# Reading a minibinder interface on a Lacrimispora DUF3888 protein

The binder covers a surface made mostly of loops on its target, a DUF3888 domain-containing protein from Lacrimispora. Two of these loops present prolines, histidines and other ring-bearing side chains, and a nearby helix adds a glutamate. The binder is a 91-residue minibinder that meets this surface with its N-terminal loop and three helices. All structures here are modeled, so every effect on binding is a prediction rather than a measurement.

Target sequence: MINLSQNNLKDELILSLLNSYITSAINQYYNQYFNSELEVYNYENEVLDITSLNYLTVRIGVFPQIGAHNPVGYDRLTYIVDASGTAILQKYEHLASYEIPPHLKDTITKPLPRN

Starting binder sequence: MSRGLEYREGKSFEEKKEDLADQAIEFAEYAEKEGEVIEEAVKWFVDLVVEIPPEGEFADDMIEFIEKQLEKYPGNKAYRELLKRFKEARQ

Backbone model:
Amino acid sequence: MINLSQNNLKDELILSLLNSYITSAINQYYNQYFNSELEVYNYENEVLDITSLNYLTVRIGVFPQIGAHNPVGYDRLTYIVDASGTAILQKYEHLASYEIPPHLKDTITKPLPRN
Amino acid sequence: MSRGLEYREGKSFEEKKEDLADQAIEFAEYAEKEGEVIEEAVKWFVDLVVEIPPEGEFADDMIEFIEKQLEKYPGNKAYRELLKRFKEARQ
């Protein structure tokens, strides 16, 4: 239990430190599809994997959202993190697209990729 | 295209309740701002709200909202059905 609580806190810390990188990446990807900024709620993000074979690498699952918690997709982001704490987006994977609520359809400028 | 079921399945019941309530309020604000709300949007809203237990302040707020919408759109069958379901569930 204590170890699980500490792991959750470590994940929370990682996600907190990467929050601005994650927000920037999802909006850079979704600007082609929406005329409105999307939100990512850090407590919903998941640290999927951490490896250090050549570089410290962190993979994160996210549910970008428009308006009030309306998920538009599920994406997986891979960051290389250097010793100074700077994160570089190595890979952006769009894994799923979700139906947009009818009252928000005017925010769409281009259809999302089909699953 | 999925309606985000995978997203919702990963949440606790209380988290789902809070999210769905926020989404319902967002729709309510849209509906009050627009002069005419399309039937597809109303149906989406009804489908969303029936997933939320009709209790507490949320239920009271939604009933008040739906009654105001029925004053504007008395023939809207989706709103009438939703109001009936909320009132029946409050026993």

Each round makes one or two changes to the baseline, the best binder so far.

## The binder's opening loop and first two helices

Round 1. What does G4S do in the binder's opening loop?

Result: Predicted binding is weaker. Binder G4 only grazes target P71 and Y98, and the serine variant cannot be placed reliably, so the contacts leave the loss unexplained. G4 stays.

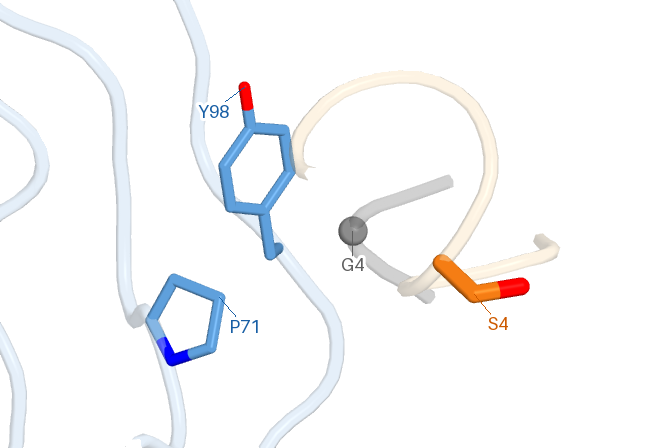
G4S beside target P71 and Y98, with the old side chain in gray, the new one in orange and target residues in blue. Throughout, dashed lines are the polar contacts of just the one model drawn; the text follows the consensus of the predictions, so the two can differ.

Round 2. How does Y7R, in helix 1, compare with the baseline?

Result: It is predicted to bind worse. Binder Y7 hydrogen-bonds to target E44 and Q65 and rests against both, along with F63 and P71. The variant has no dependable bound model. Arginine could pair with a glutamate, but it probably cannot replace a ring that combines packing with a well-placed hydroxyl.

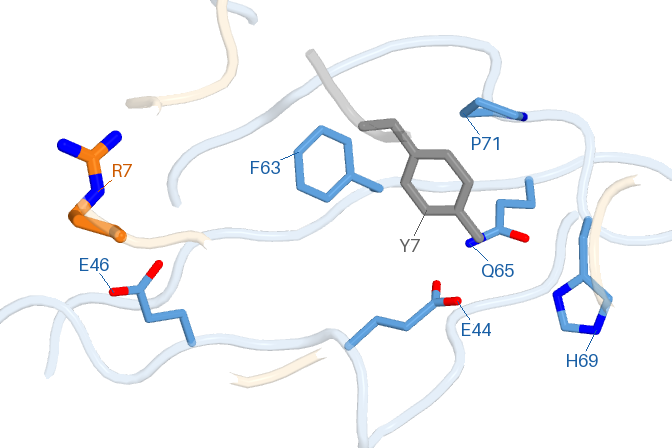
Y7R laid onto the earlier design's pose, near target E44, F63, Q65 and P71.

Round 3. What follows from E26D in helix 2?

Result: Predicted binding weakens. Binder E26 nestles against target G67, A68, H103 and L104, hydrogen-bonding to N70, H103 and the backbone of A68. The variant's placement is uncertain. Aspartate keeps the charge but is one carbon shorter, which suggests that linking the two target loops takes glutamate's reach.

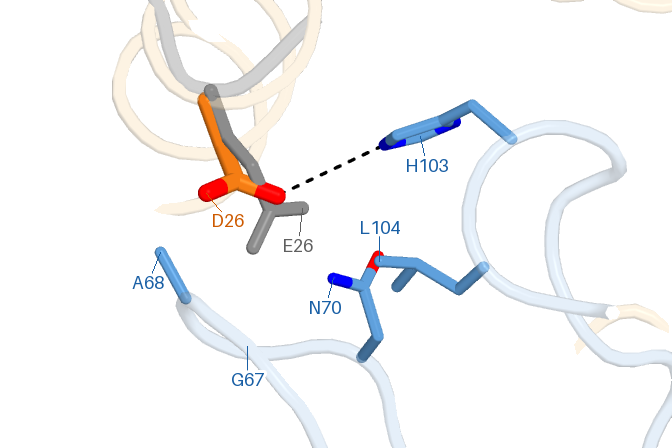
E26D among target G67, A68, N70, H103 and L104.

Round 4. What about E6D in helix 1?

Result: The variant is predicted to bind worse, leaving the starting design as the baseline. Binder E6 lies against target Y98. A shorter side chain may offer that ring less surface, although there is no trustworthy pose to confirm this.

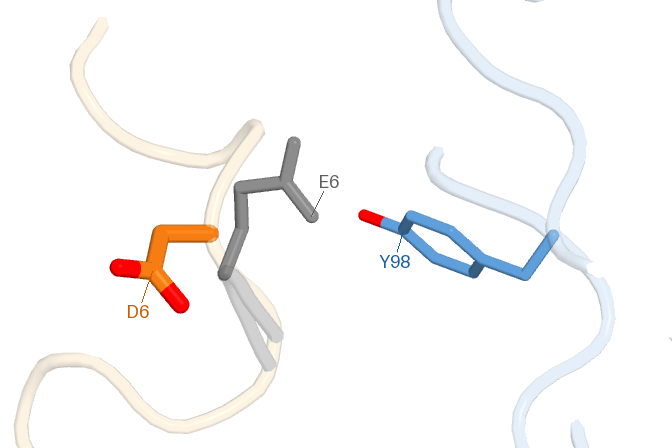
E6D next to target Y98.

## Across the target's two loops

Round 5. How does D19I+I38D, in helix 2 and a later loop, affect the design?

Result: Predicted binding is stronger, and both changes enter the baseline. Binder D19 touches target H69 but sits near the like charge of target E44, whereas I19 is neutral and just brushes H69. Binder position 38 has no lasting target contact before or after. Elsewhere, binder A41 gains contact with target P102, and binder E40 loses a salt bridge to target K105. Relief of charge repulsion is a plausible cause, but neither change is tested alone.

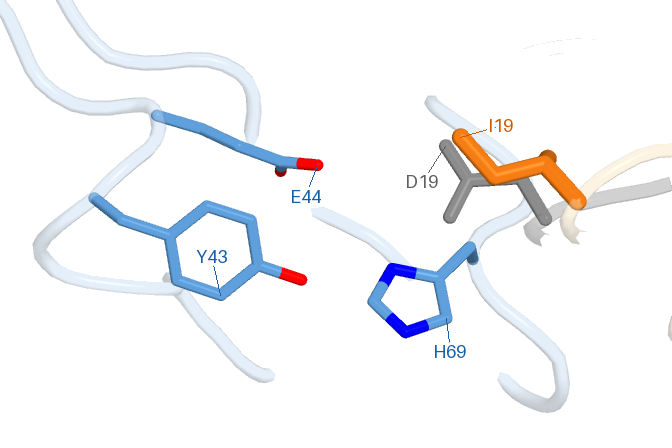
D19I near target Y43, E44 and H69.

Round 6. What happens with R3L+F27D, in the opening loop and helix 2?

Result: Predicted binding is far weaker, and the pair is dropped. In the baseline, binder R3 forms a salt bridge with target E99, and binder F27 leans on target H103. The variant yields no reliable complex. Leucine cannot form that bridge, and aspartate puts a charge where a nonpolar ring sits, but their shares of the loss cannot be separated.

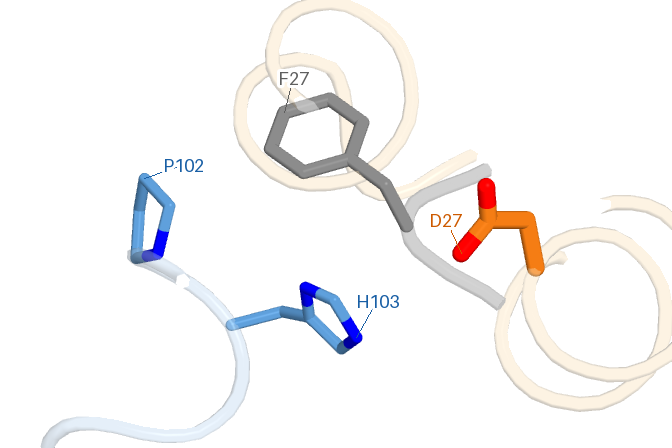
F27D beside target P102 and H103.

Round 7. How does W44M fare in helix 3?

Result: It is predicted to bind far worse. Binder W44 covers target P101, P102 and H103, and flat aromatic faces generally pair well with proline rings. Methionine is nonpolar but narrow and flexible, so it probably cannot cover the same patch. Its position in the complex is unresolved, and W44 stays.

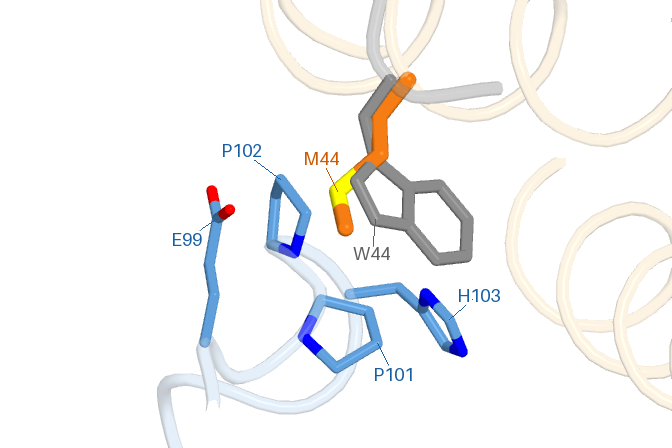
W44M facing target E99, P101, P102 and H103.

## The binder's N-terminal edge

Round 8. What is the effect of G4N in the opening loop?

Result: Predicted binding is about the same, so the baseline keeps G4. Binder N4 settles against target P71 and Y98, which glycine hardly reaches. Binder E6 gains a hydrogen bond to target Y98, while binder M1 loses contact with target S97 and Y98. These shifts may cancel out. The tolerance of asparagine also argues against explaining G4S by a strict need for glycine.

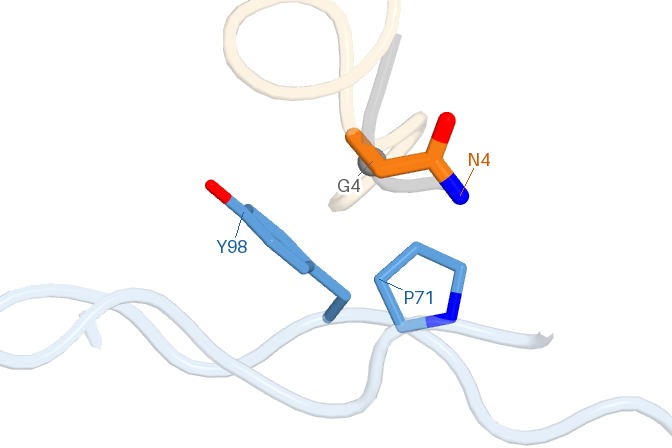
G4N beside target P71 and Y98.

Round 9. What does E6F do in helix 1?

Result: The design is predicted to bind worse. Binder E6 rests on target Y98, but F6 finds no consistent partner, and the salt bridge from binder R3 to target E99 disappears. Placing an aromatic ring near another does not ensure that they stack. E6 is retained.

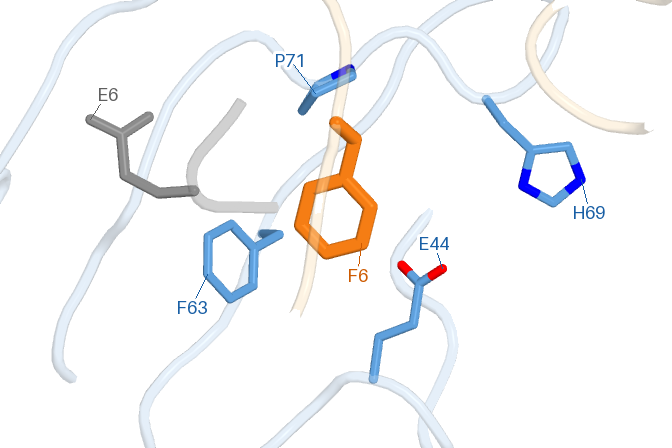
E6F with the old binder laid onto the new pose, near target E44, F63, H69 and P71.

Round 10. How do the neighboring helix 1 changes E6V+Y7W perform?

Result: Predicted binding is weaker, and neither is kept. Binder V6 trades the contact with target Y98 for a light touch on H69 and P71, while binder W7 holds none of the tyrosine's contacts. Binder R8 now meets target E44 and F63, and binder I19 meets target H69, but binder Q23 loses its hold on target H69 and N70. The pattern suggests that helix 1 shifts on the target, through either change or both.

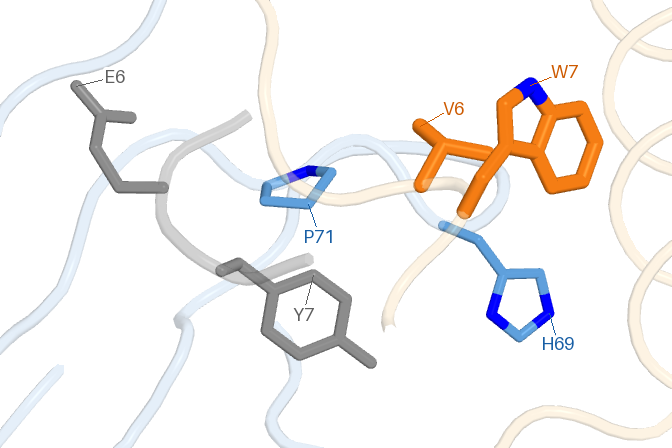
E6V+Y7W with the old binder laid onto the new pose, near target H69 and P71.

Round 11. What comes of reversing a charge in the opening loop with R3E?

Result: Predicted binding is essentially unchanged, and R3 stays. Its salt bridge to target E99 gives way to two neighboring negative charges, while binder E6 gains a hydrogen bond to target Y98. The bridge seems to contribute little, or the new bond offsets its loss.

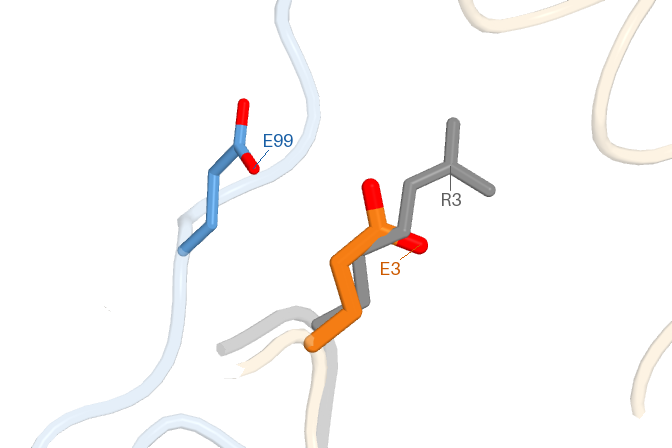
R3E next to target E99.

## The target's proline and histidine patch

Round 12. How does W44I, in helix 3, compare with the baseline?

Result: Predicted binding is much weaker, and no convincing bound arrangement emerges. Compact, branched isoleucine probably cannot span target P101, P102 and H103 as binder W44 does. As with methionine, being nonpolar appears insufficient.

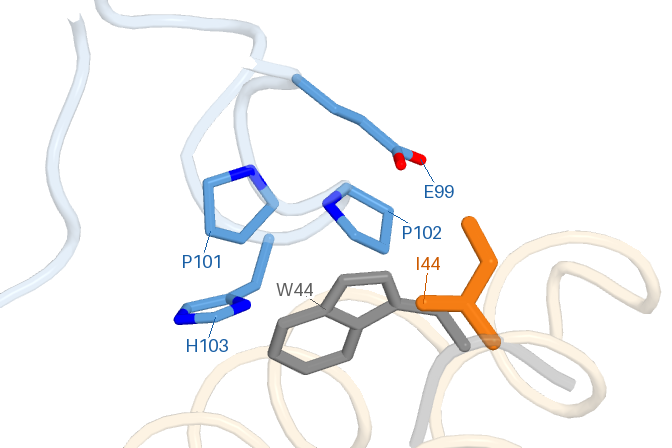
W44I laid onto the earlier design's pose, facing target E99, P101, P102 and H103.

Round 13. What happens when Y7L+W44N alters helices 1 and 3 together?

Result: This pair is predicted to bind far worse and is discarded. Leucine lacks the hydroxyl that binder Y7 offers target E44 and Q65, and asparagine lacks the broad face that binder W44 lays over target P101 and P102. With two changes and no credible pose, the loss cannot be divided between them.

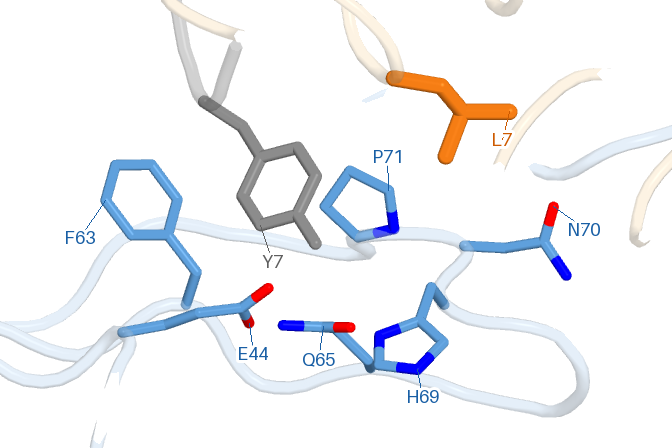
Y7L laid onto the earlier design's pose, near target E44, F63, Q65 and P71.

Round 14. What does F27I do in helix 2?

Result: The variant is predicted to bind better and becomes the baseline. Binder I27 touches target H103, just as F27 does. Binder R3, I19 and E40 gain packing against target E99, H69 and P102, respectively, while binder S2, Q23 and A41 lose it against target Y98, N70 and P102. The smaller nonpolar side chain may let its neighbors settle more favorably, but no single contact explains the gain.

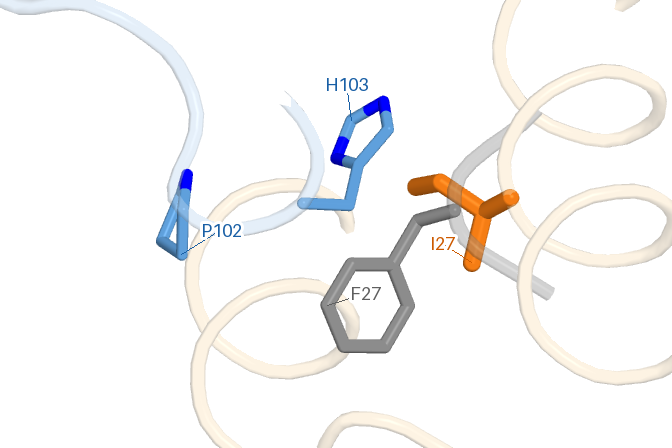
F27I beside target P102 and H103.

## Around target H69, E99 and H103

Round 15. What is the effect of R8Y in helix 1?

Result: Predicted binding strengthens, and R8Y is carried forward. Binder R8 has no persistent target contact, whereas Y8 lightly touches target H69 and P71. Binder E26 gains contact with target L104, and binder W44 gains a hydrogen bond to target E99 while leaving target I100. Binder R3 stops packing against target E99, and binder Q23 loses a hydrogen bond to the backbone of target A68. Since the tyrosine touches so little, its benefit may be partly indirect.

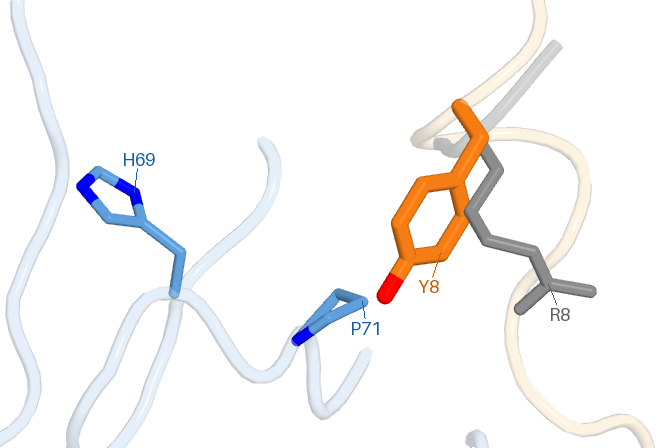
R8Y near target H69 and P71.

Round 16. How does W44N fare on its own in helix 3?

Result: It is predicted to bind much worse. Binder W44 now lies over target E99, P101 and P102 and hydrogen-bonds to E99, while the variant cannot be positioned with confidence. Asparagine can also donate hydrogen bonds, so the missing ring surface is the likelier cause, consistent with W44M and W44I.

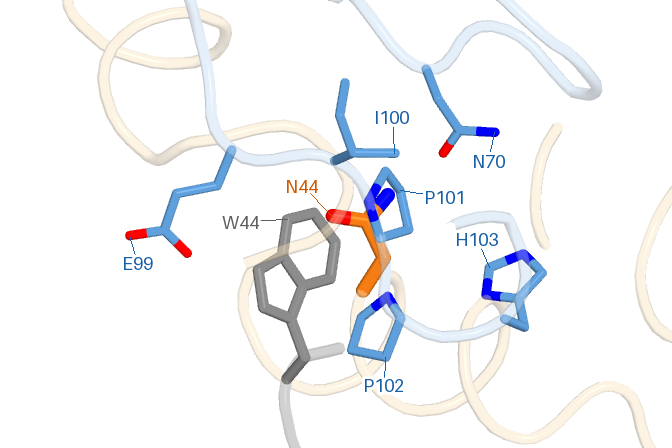
W44N laid onto the earlier design's pose, near target N70 and E99 through H103.

Round 17. What follows from E26G in helix 2?

Result: Predicted binding is far weaker, so E26 stays. Its hydrogen bonds to target A68, N70 and H103 vanish, and G26 only skims H103. Binder Y30 also loses contact with target L104, and binder W44 loses its hydrogen bond to target E99, although binder E6 gains one to target Y98. Together with E26D, this suggests that the site needs a polar group held at glutamate's length.

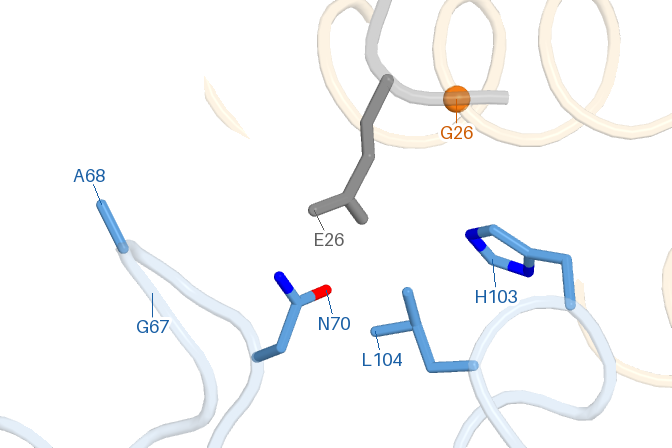
E26G among target G67, A68, N70, H103 and L104.

Round 18. What does M1E do at the tip of the opening loop?

Result: Predicted binding stays roughly level, and the change is not adopted. Binder M1 lies along target S97, Y98 and E99, whereas E1 touches only E99. Binder E6 gains a hydrogen bond to target Y98, and binder Y7 loses one to target H69. Methionine's extra packing appears to matter little.

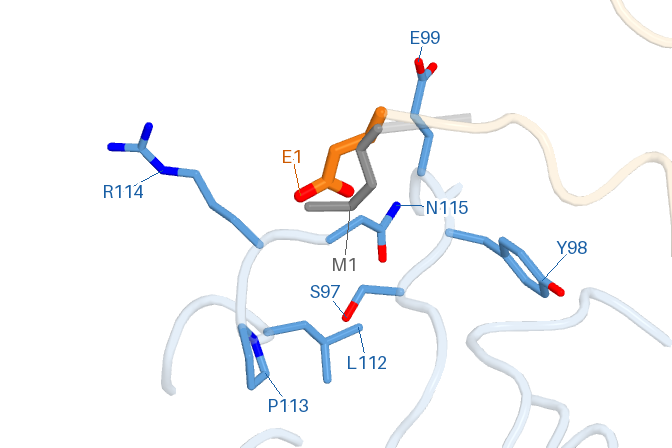
M1E near target S97 through E99 and L112 through N115.

## The whole interface

The best design carries R8Y+D19I+F27I+I38D and is predicted to bind far better than the start, with a confidently modeled interface.

Final binder sequence: MSRGLEYYEGKSFEEKKEILADQAIEIAEYAEKEGEVDEEAVKWFVDLVVEIPPEGEFADDMIEFIEKQLEKYPGNKAYRELLKRFKEARQ

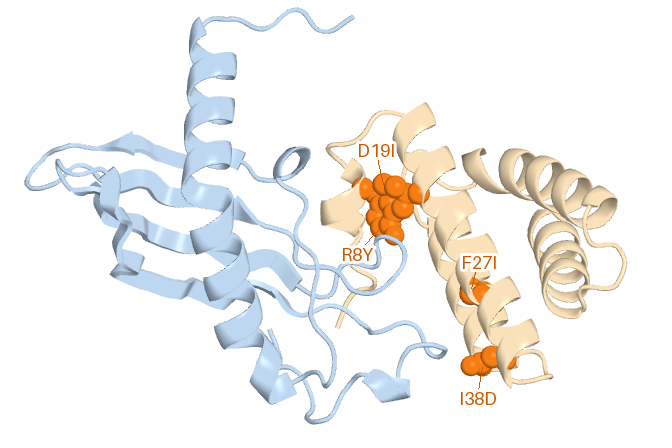
The final complex, with the target in pale blue, the binder in pale orange and the side chains that differ from the start as orange spheres.

The predictions favor three main anchors on the binder. Position 44 calls for tryptophan's broad ring over target P101 and P102. Position 26 calls for glutamate, long enough to hydrogen-bond to target A68, N70 and H103. Position 7 calls for tyrosine, which packs against target F63 and P71 and hydrogen-bonds to target E44, Q65 and H69.

Around these anchors, the models favor binder E6 against target Y98, binder I27 against target H103 and binder Y8 near target H69 and P71. They also favor an uncharged binder I19 near target E44, though this is tested only together with binder D38. Binder positions 1, 3 and 4 allow some variation, tolerating M1E, R3E and G4N but not G4S.

The predictions argue most strongly against replacing binder W44 with a smaller side chain, removing the side chain of E26 or combining R3L+F27D. They also disfavor replacing Y7, putting phenylalanine at position 6, or shortening E6 or E26 to aspartate, even though aspartate preserves the charge.